Q: The target is a polymerase beta nucleotidyltransferase domain-containing protein from Cytophagales.

Target sequence: MLQNLHSIWKKHKVQKVYLFGSYARNQQKPTSDIDFLIHHAHDFSLFDLINLQLDLEKELTINVDLISNDSVSKFLKDSINRDKILIYSQNEAFENIFSEQNKF

Starting binder: SSQAEVRRVRRLMIKALRQGEGFNSLARAAAKRVGVEYTEEVEERLAETFFAAVDGIENDDEEFESVEDLAAFTNRKKAEIRADFERVARELRQ

This is the structural model for those sequences.
Amino acid sequence: MLQNLHSIWKKHKVQKVYLFGSYARNQQKPTSDIDFLIHHAHDFSLFDLINLQLDLEKELTINVDLISNDSVSKFLKDSINRDKILIYSQNEAFENIFSEQNKF
Amino acid sequence: SSQAEVRRVRRLMIKALRQGEGFNSLARAAAKRVGVEYTEEVEERLAETFFAAVDGIENDDEEFESVEDLAAFTNRKKAEIRADFERVARELRQ
């Protein structure tokens, strides 16, 4: 499921993606939203975010909760920082290292 | 349908705004433009301004015929928020 999202992150020029919340804790229920924190450039518009949300909803069969580094609130950042797992980075060196570790 | 799409996009827009989307870049740009240090007090005051504006956007009765019209409305509202941020930041500079 999450591997299928790589082309969507790349299409939307997302810089980093973190999984957080119940899916990051492996405590999700059948009704749980999947929670993503994305990092984008400062010129990434509200409608760029909405278009990304729409692509994710089309690809996934579960509800998606999407927030970004342009969002507010220190208390949300503290909660996310406890749980978050980096799942995508546009940094090619990071992706190469991670991909090679998962090969057999 | 086209109207179903407009309503869905509006719901996503409101959800994103309620989560603070757009706040950080607007607030930091406003503080920088007026020359005020971006402290926790400044952030809190601008956040109050932002979410008051989001309340107004959510309660606005205007109906839109297209996603393009909704986008234009949203751009007008972001411009108003930017102006409000600069006004509030100037007040805090004193």
């Amino acid at each position: 499921m999450l591997q299928n999202l790589h082309s969507i992150w790349k299409k939307h020029k997302v810089q980093k993606v973190y999984l957080f919340g119940s899916y990051a804790r492996n405590q999700q229920k059948p009704t749980s939203d999947i929670d993503f924190l994305i990092h984008h450039a400062h010129d990434f518009s509200l409608f760029d975010l909405i278009n990304l949300q729409l692509d994710l909803e089309k690809e996934l069969t579960i509800n998606v909760d999407l927030i970004s580094n342009d969002s507010v609130s220190k208390f949300l950042k503290d909660s996310i920082n406890r749980d978050k797992i980096l799942i995508y980075s546009q940094n090619e060196a990071f992706e190469n290292i991670f991909s090679e570790q998962n090969k057999f | 349908s086209s109207q179903a799409e407009v309503r869905r996009v509006r719901r996503l827009m409101i959800k994103a705004l309620r989560q603070g989307e757009g706040f950080n870049s607007l607030a930091r740009a406003a503080a920088k433009r007026v020359g005020v240090e971006y402290t926790e007090e400044v952030e809190e005051r601008l956040a109050e301004t932002f979410f008051a504006a989001v309340d107004g956007i959510e309660n606005d009765d205007e109906e839109f015929e297209s996603v393009e019209d909704l986008a234009a409305f949203t751009n007008r509202k972001k411009a108003e928020i930017r102006a409000d941020f600069e006004r509030v930041a100037r007040e805090l500079r004193q």

A: All structures and outcomes here come from comparing computed models, and none is measured.

Q: What do the binder replacements L12I and S25Y do?

A: Computed binding goes down. I12 keeps the leucine's contacts with target I50, Q53 and L54. The small S25 hydrogen-bonds to target D70, whereas tyrosine only grazes D70 and H42, and binder G22 and F23 lose their backbone bonds to D70 too. That disruption is the likelier cause. The starting design remains the reference for comparison.

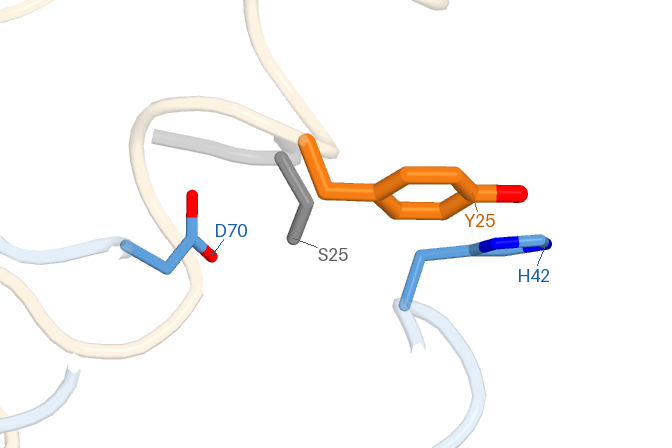
S25Y beside target H42 and D70, with the old side chain gray, the new one orange and target residues blue. Only one of the repeated predictions is pictured each time, with dashes for its possible hydrogen bonds; the text follows the consensus of the predictions, so the two can differ.

Q: What about G22P, N24F and V67I?

A: This variant is predicted to bind far worse, and it cannot be placed reliably on the target. In the reference, binder G22 and N24 make backbone hydrogen bonds with target D70, while V67 only brushes target F47. Proline restricts the backbone and lacks an amide hydrogen, so it may upset that loop, though its effect is not isolated.

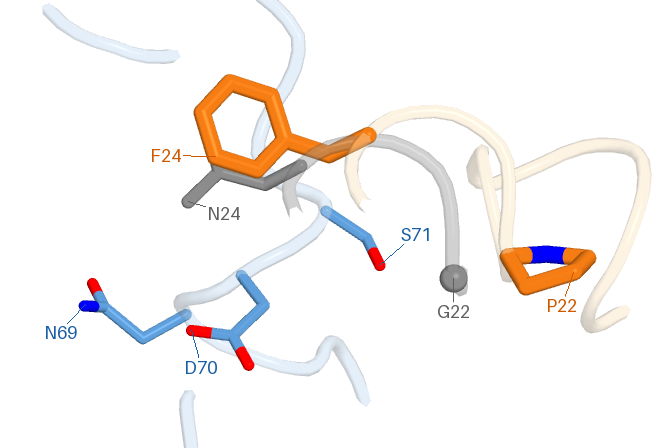
N24F and G22P with target N69, D70 and S71.

Q: And M13W, E21I and G22K?

A: Computed binding falls sharply, again with no trustworthy placement. Originally, binder M13 rests against target L46 and I50, E21 hydrogen-bonds to target H40 and S68, and G22 bonds to the backbone of target D70. A bulky tryptophan or the loss of a flexible glycine could each interfere.

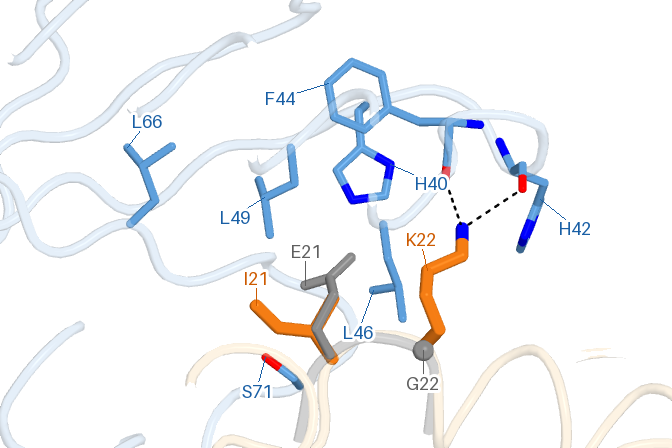
E21I and G22K near target H40, F44, L46 and L49.

Q: How does L12E with T74V fare?

A: It is a much poorer predicted binder, with no dependable bound structure. Binder L12, on helix 1, normally lies against target I50, Q53 and L54, and T74 against target F47. Burying a charge on a largely nonpolar surface is costly, which makes L12E the main suspect.

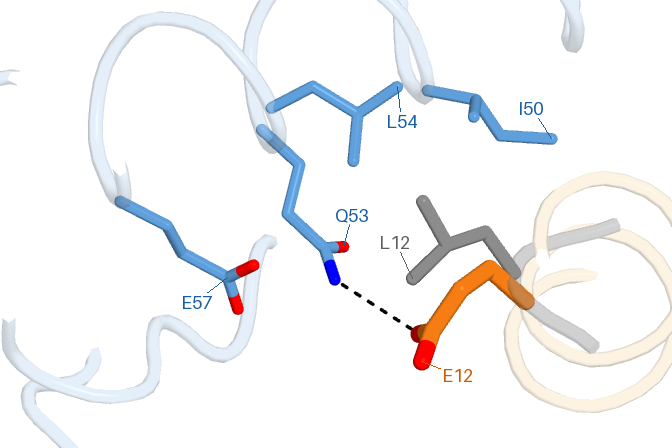
L12E with target I50, Q53, L54 and E57.

Q: What happens with K15R, Q19N and E21V?

A: Computed binding is about unchanged, so the reference stays. R15 trades a salt bridge with target D65 for one with E57 and bonds to the V64 backbone. N19 keeps the contact with target I67 and adds hydrogen bonds to D65, L66 and S71. V21, however, gives up the bonds to target H40 and S68 and touches only L49. Gains and losses may cancel.

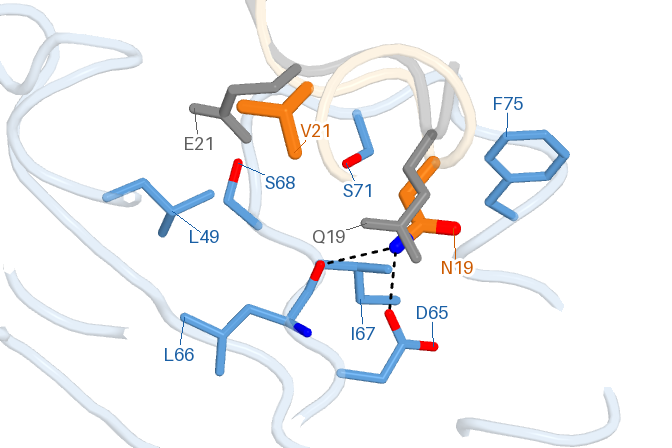
E21V and Q19N among target L49, D65, L66, I67 and S71.

Q: What about A71E and T74A, on the binder's helix 4?

A: The pair is predicted to be helpful, and both enter the reference. E71 lies against target F47 as the alanine did, A74 mostly withdraws from that ring, and binder M13 now reaches it. The smaller residue at 74 may let F47 settle against helix 1, but neither replacement is tested alone.

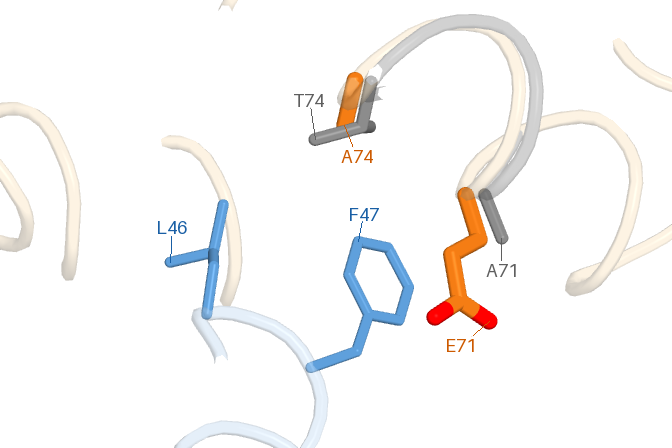
T74A and A71E beside target L46 and F47.

Q: And A47T with K78R?

A: Computed binding goes up, and both are carried forward. These binder positions, on helices 3 and 4, make no stable contact with the target before or after the change, so the contacts leave the gain unexplained.

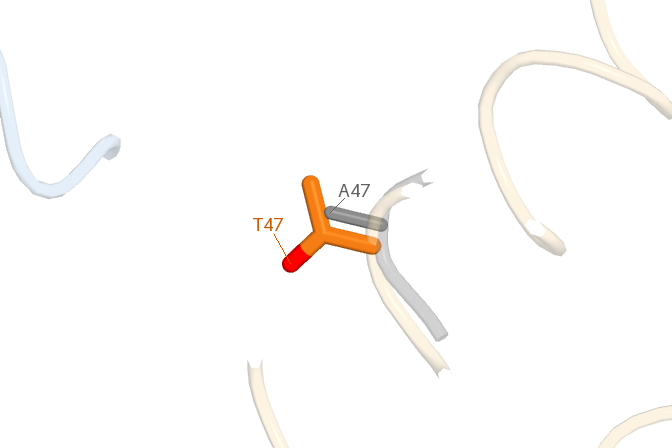
A47T, with no target residue near enough to draw.

Q: What do E71R and A74P do?

A: They are predicted to be very harmful. R71 still touches target F47 and P74 meets target L46, but binder M13 and L70 both lose F47. Proline tends to distort a helix, which could pull apart the cluster around that ring.

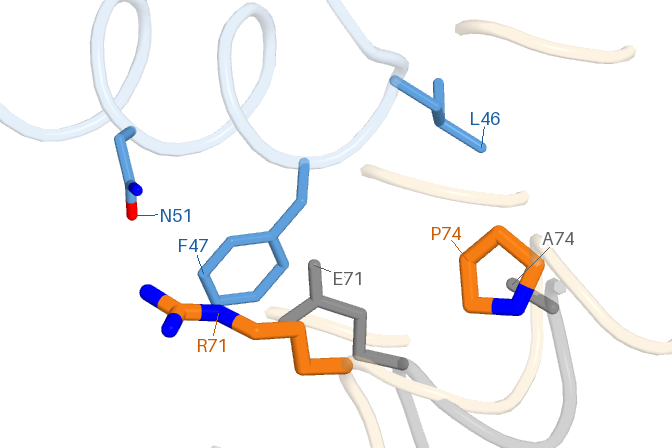
E71R and A74P near target L46, F47 and N51.

Q: How about L70M and E71K?

A: These are predicted to be harmless, but bring no gain and are not kept. Both positions still rest on target F47. Since the charge at binder position 71 can be reversed here, its contact probably relies on the side chain's hydrocarbon portion.

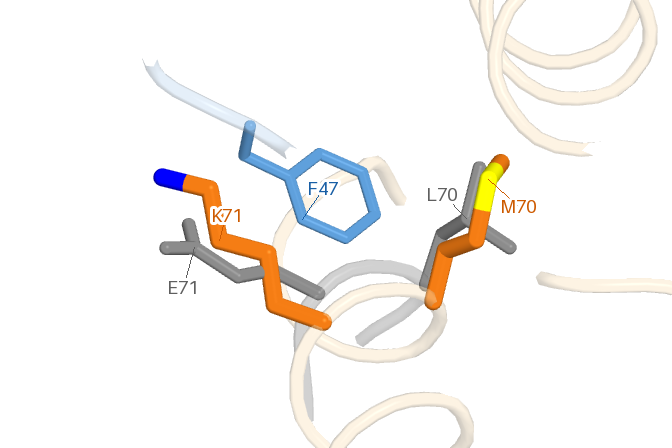
L70M and E71K beside target F47.

Q: What comes of Q19N, E21F and E44D?

A: The variant is a better predicted binder and becomes the reference. In the binder's loop, F21 gives up glutamate's hydrogen bonds but spreads over target F44, S45, L46, L49 and S68, and removes a negative charge near target D70. N19 again bonds to target D65, L66 and S71, while D44 forms a new salt bridge with target K74.

Q19N also appeared in the neutral variant with valine at 21, so the aromatic ring or the salt bridge may make the difference, though the credit cannot be divided.

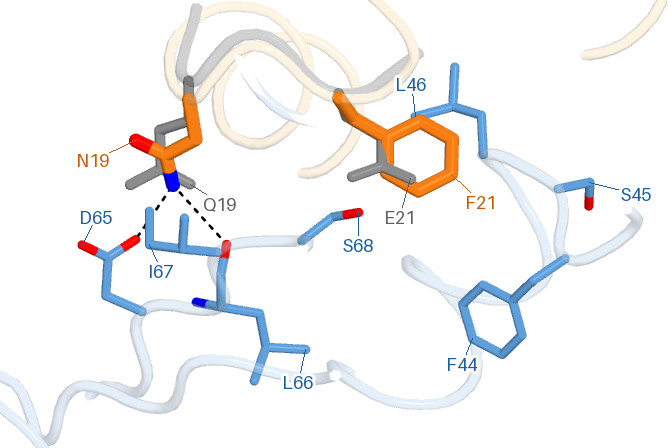
E21F and Q19N with target F44, S45, L46, D65, L66 and I67.

Q: And A16N with S25T?

A: Computed binding holds about level, and neither is adopted. N16 reaches target L49 and hydrogen-bonds to Q53, where alanine made little contact, but binder M13 loses target L46. T25 preserves serine's bonds to target D70 and also touches H42, suggesting that a small hydroxyl side chain fits where tyrosine did not.

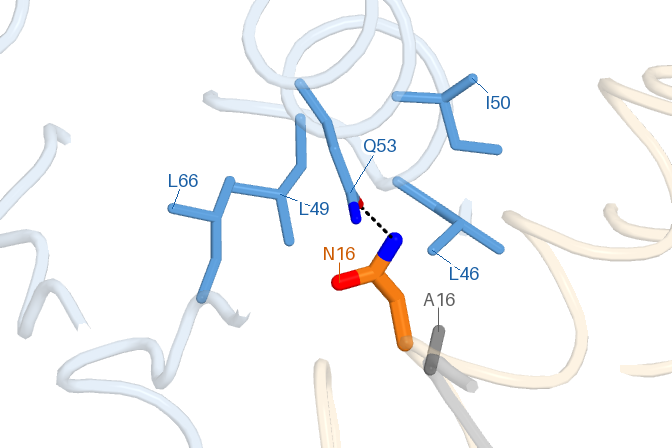
A16N near target L46, L49 and Q53.

Q: What about V9M, R18W and E43W?

A: This variant is predicted to bind worse. M9 retains target F47 and I50 and adds L54, but W18 loses arginine's faint contact with target F75. W43 exchanges a hydrogen bond to target S73 for contact with V72, while binder T47 loses V72 and binder F23 loses target S71. The large ring at 43 may displace its neighbours.

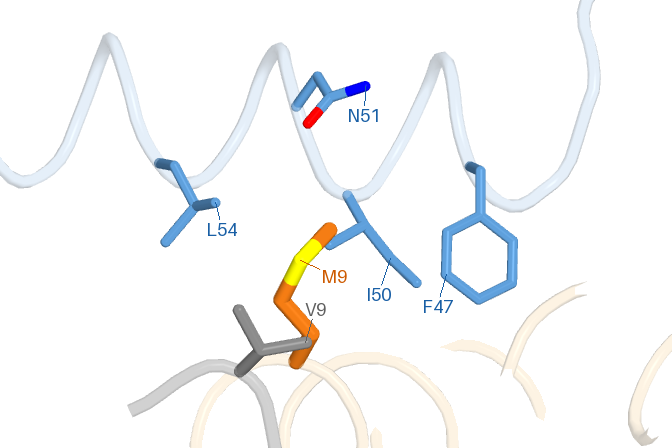
V9M with target F47, I50, N51 and L54.

Q: How do L17E and F23L fare?

A: Together they are predicted to be harmful. The charged E17 scarcely reaches target L46, which leucine covered. L23 loses phenylalanine's contacts with target S71 and V72 and its backbone bond to D70. Binder E43 and F51 also let go of target S73 and V72, respectively, so the F23 ring may help organise this whole patch.

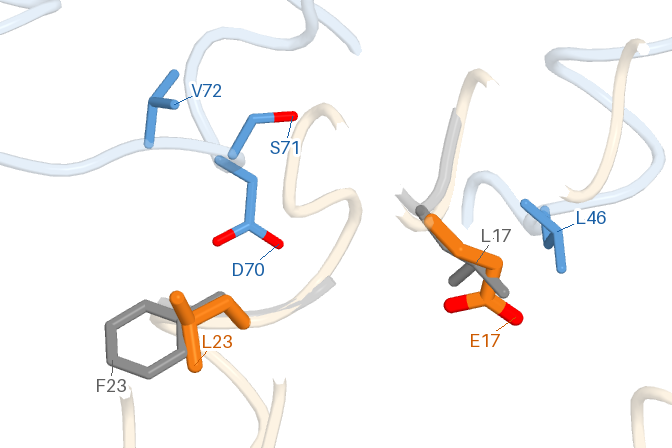
F23L and L17E near target L46, D70, S71 and V72.

Q: What happens with R8G and F21W?

A: Computed binding drops. Glycine removes the salt bridge from binder R8 to target E57 and its contact with L54, and is generally unfavorable in a helix. W21 keeps phenylalanine's partners and adds target H40, yet binder N19 and F23 lose backbone bonds to target S71 and D70. Either the missing arginine or crowding by the larger ring could be responsible.

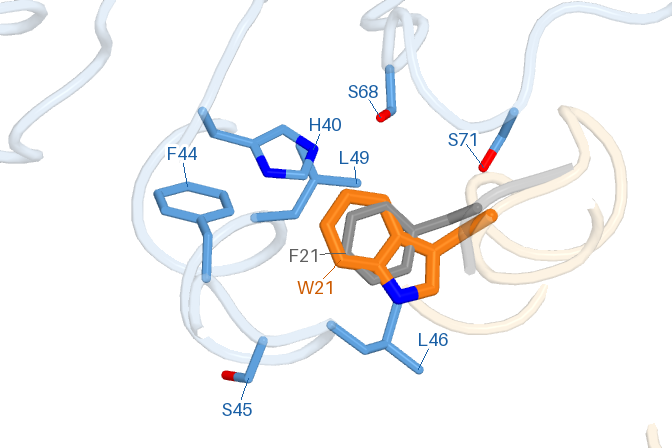
F21W among target H40, F44, S45, L46, L49 and S68.

Q: And L12F with M13K?

A: The result is a far poorer predicted binder. F12 holds only target I50, losing Q53 and L54, and K13 abandons methionine's contacts with target L46, F47 and I50. Binder V9 loses its nonpolar contacts and R8 its salt bridge. Extra bulk beside a new charge probably unseats this part of helix 1.

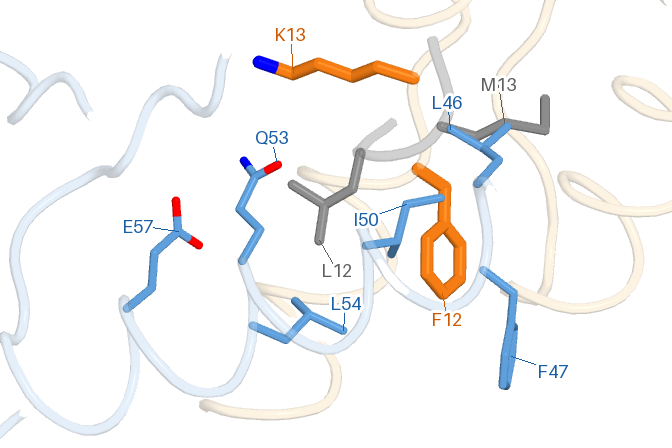
L12F and M13K with target L46, F47, I50, Q53 and L54.

Q: What do L12Y, K15L and F21Y do?

A: They lower computed binding. Y12 keeps leucine's partners and hydrogen-bonds to target E57, and Y21 bonds to the target backbone at F44, S45 and L46, though it no longer packs against F44. L15 loses lysine's bond to the target V64 backbone and its contact with D65. The new bonds may not repay that loss and the cost of burying hydroxyl groups.

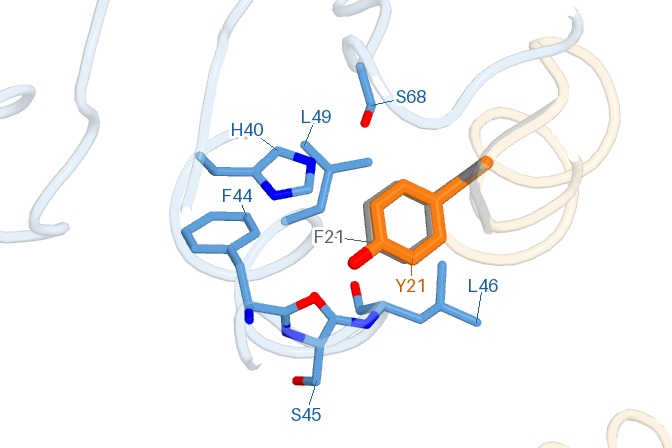
F21Y near target F44, S45, L46, L49 and S68.

Q: What about F21L and F23V?

A: This pair is predicted to bind much worse. L21 reaches only target L46 and L49, and V23 merely skims target S71. Backbone bonds that binder F23, N24 and S25 made to target D70 disappear, although N24 finds a different bond there. The smaller side chains seem unable to fill the space and brace the loop as the rings do.

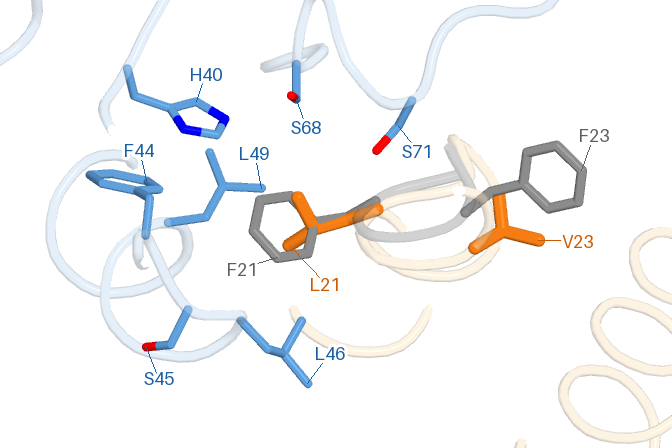
F21L and F23V with target F44, L46, L49, S68 and S71.

Q: Which design comes out best overall?

A: The reference carrying Q19N, E21F, E44D, A47T, A71E, T74A and K78R. It is predicted to bind far better than the start, and its interface is modelled with confidence.

Its sequence: SSQAEVRRVRRLMIKALRNGFGFNSLARAAAKRVGVEYTEEVEDRLTETFFAAVDGIENDDEEFESVEDLEAFANRKRAEIRADFERVARELRQ

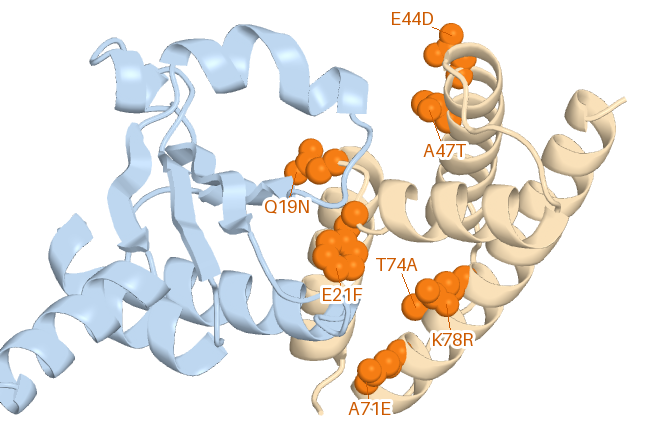
The whole final complex, with the target pale blue, the binder pale orange and side chains that differ from the start as orange spheres.

Q: What does this target want from a binder?

A: The predictions favor a nonpolar helix face, here binder V9, L12, M13 and L17, against target L46, F47, I50 and L54. Polar residues border it: binder R8 pairs with target E57, while K15 and N19 engage the target strand from V64 to I67. Binder V67, L70 and E71 surround target F47, with some freedom at 70 and 71.

They also favor phenylalanine at binder 21, over target F44 to L46 and L49, and at 23, against target S71 and V72. Target D70 is held by the backbone of binder residues 23 to 25 and a small hydroxyl side chain at 25. On helix 3, binder T47 and F51 cover target V72, while the acidic E43 and D44 meet target S73 and K74.

Because the replacements come in groups, individual preferences are inferences. Still, the predictions disfavor variants with charge at binder 12, 13 or 17, proline at 22 or 74, bulky rings at 25 or 43, smaller aliphatic residues at 23, or no basic side chain at 8 or 15.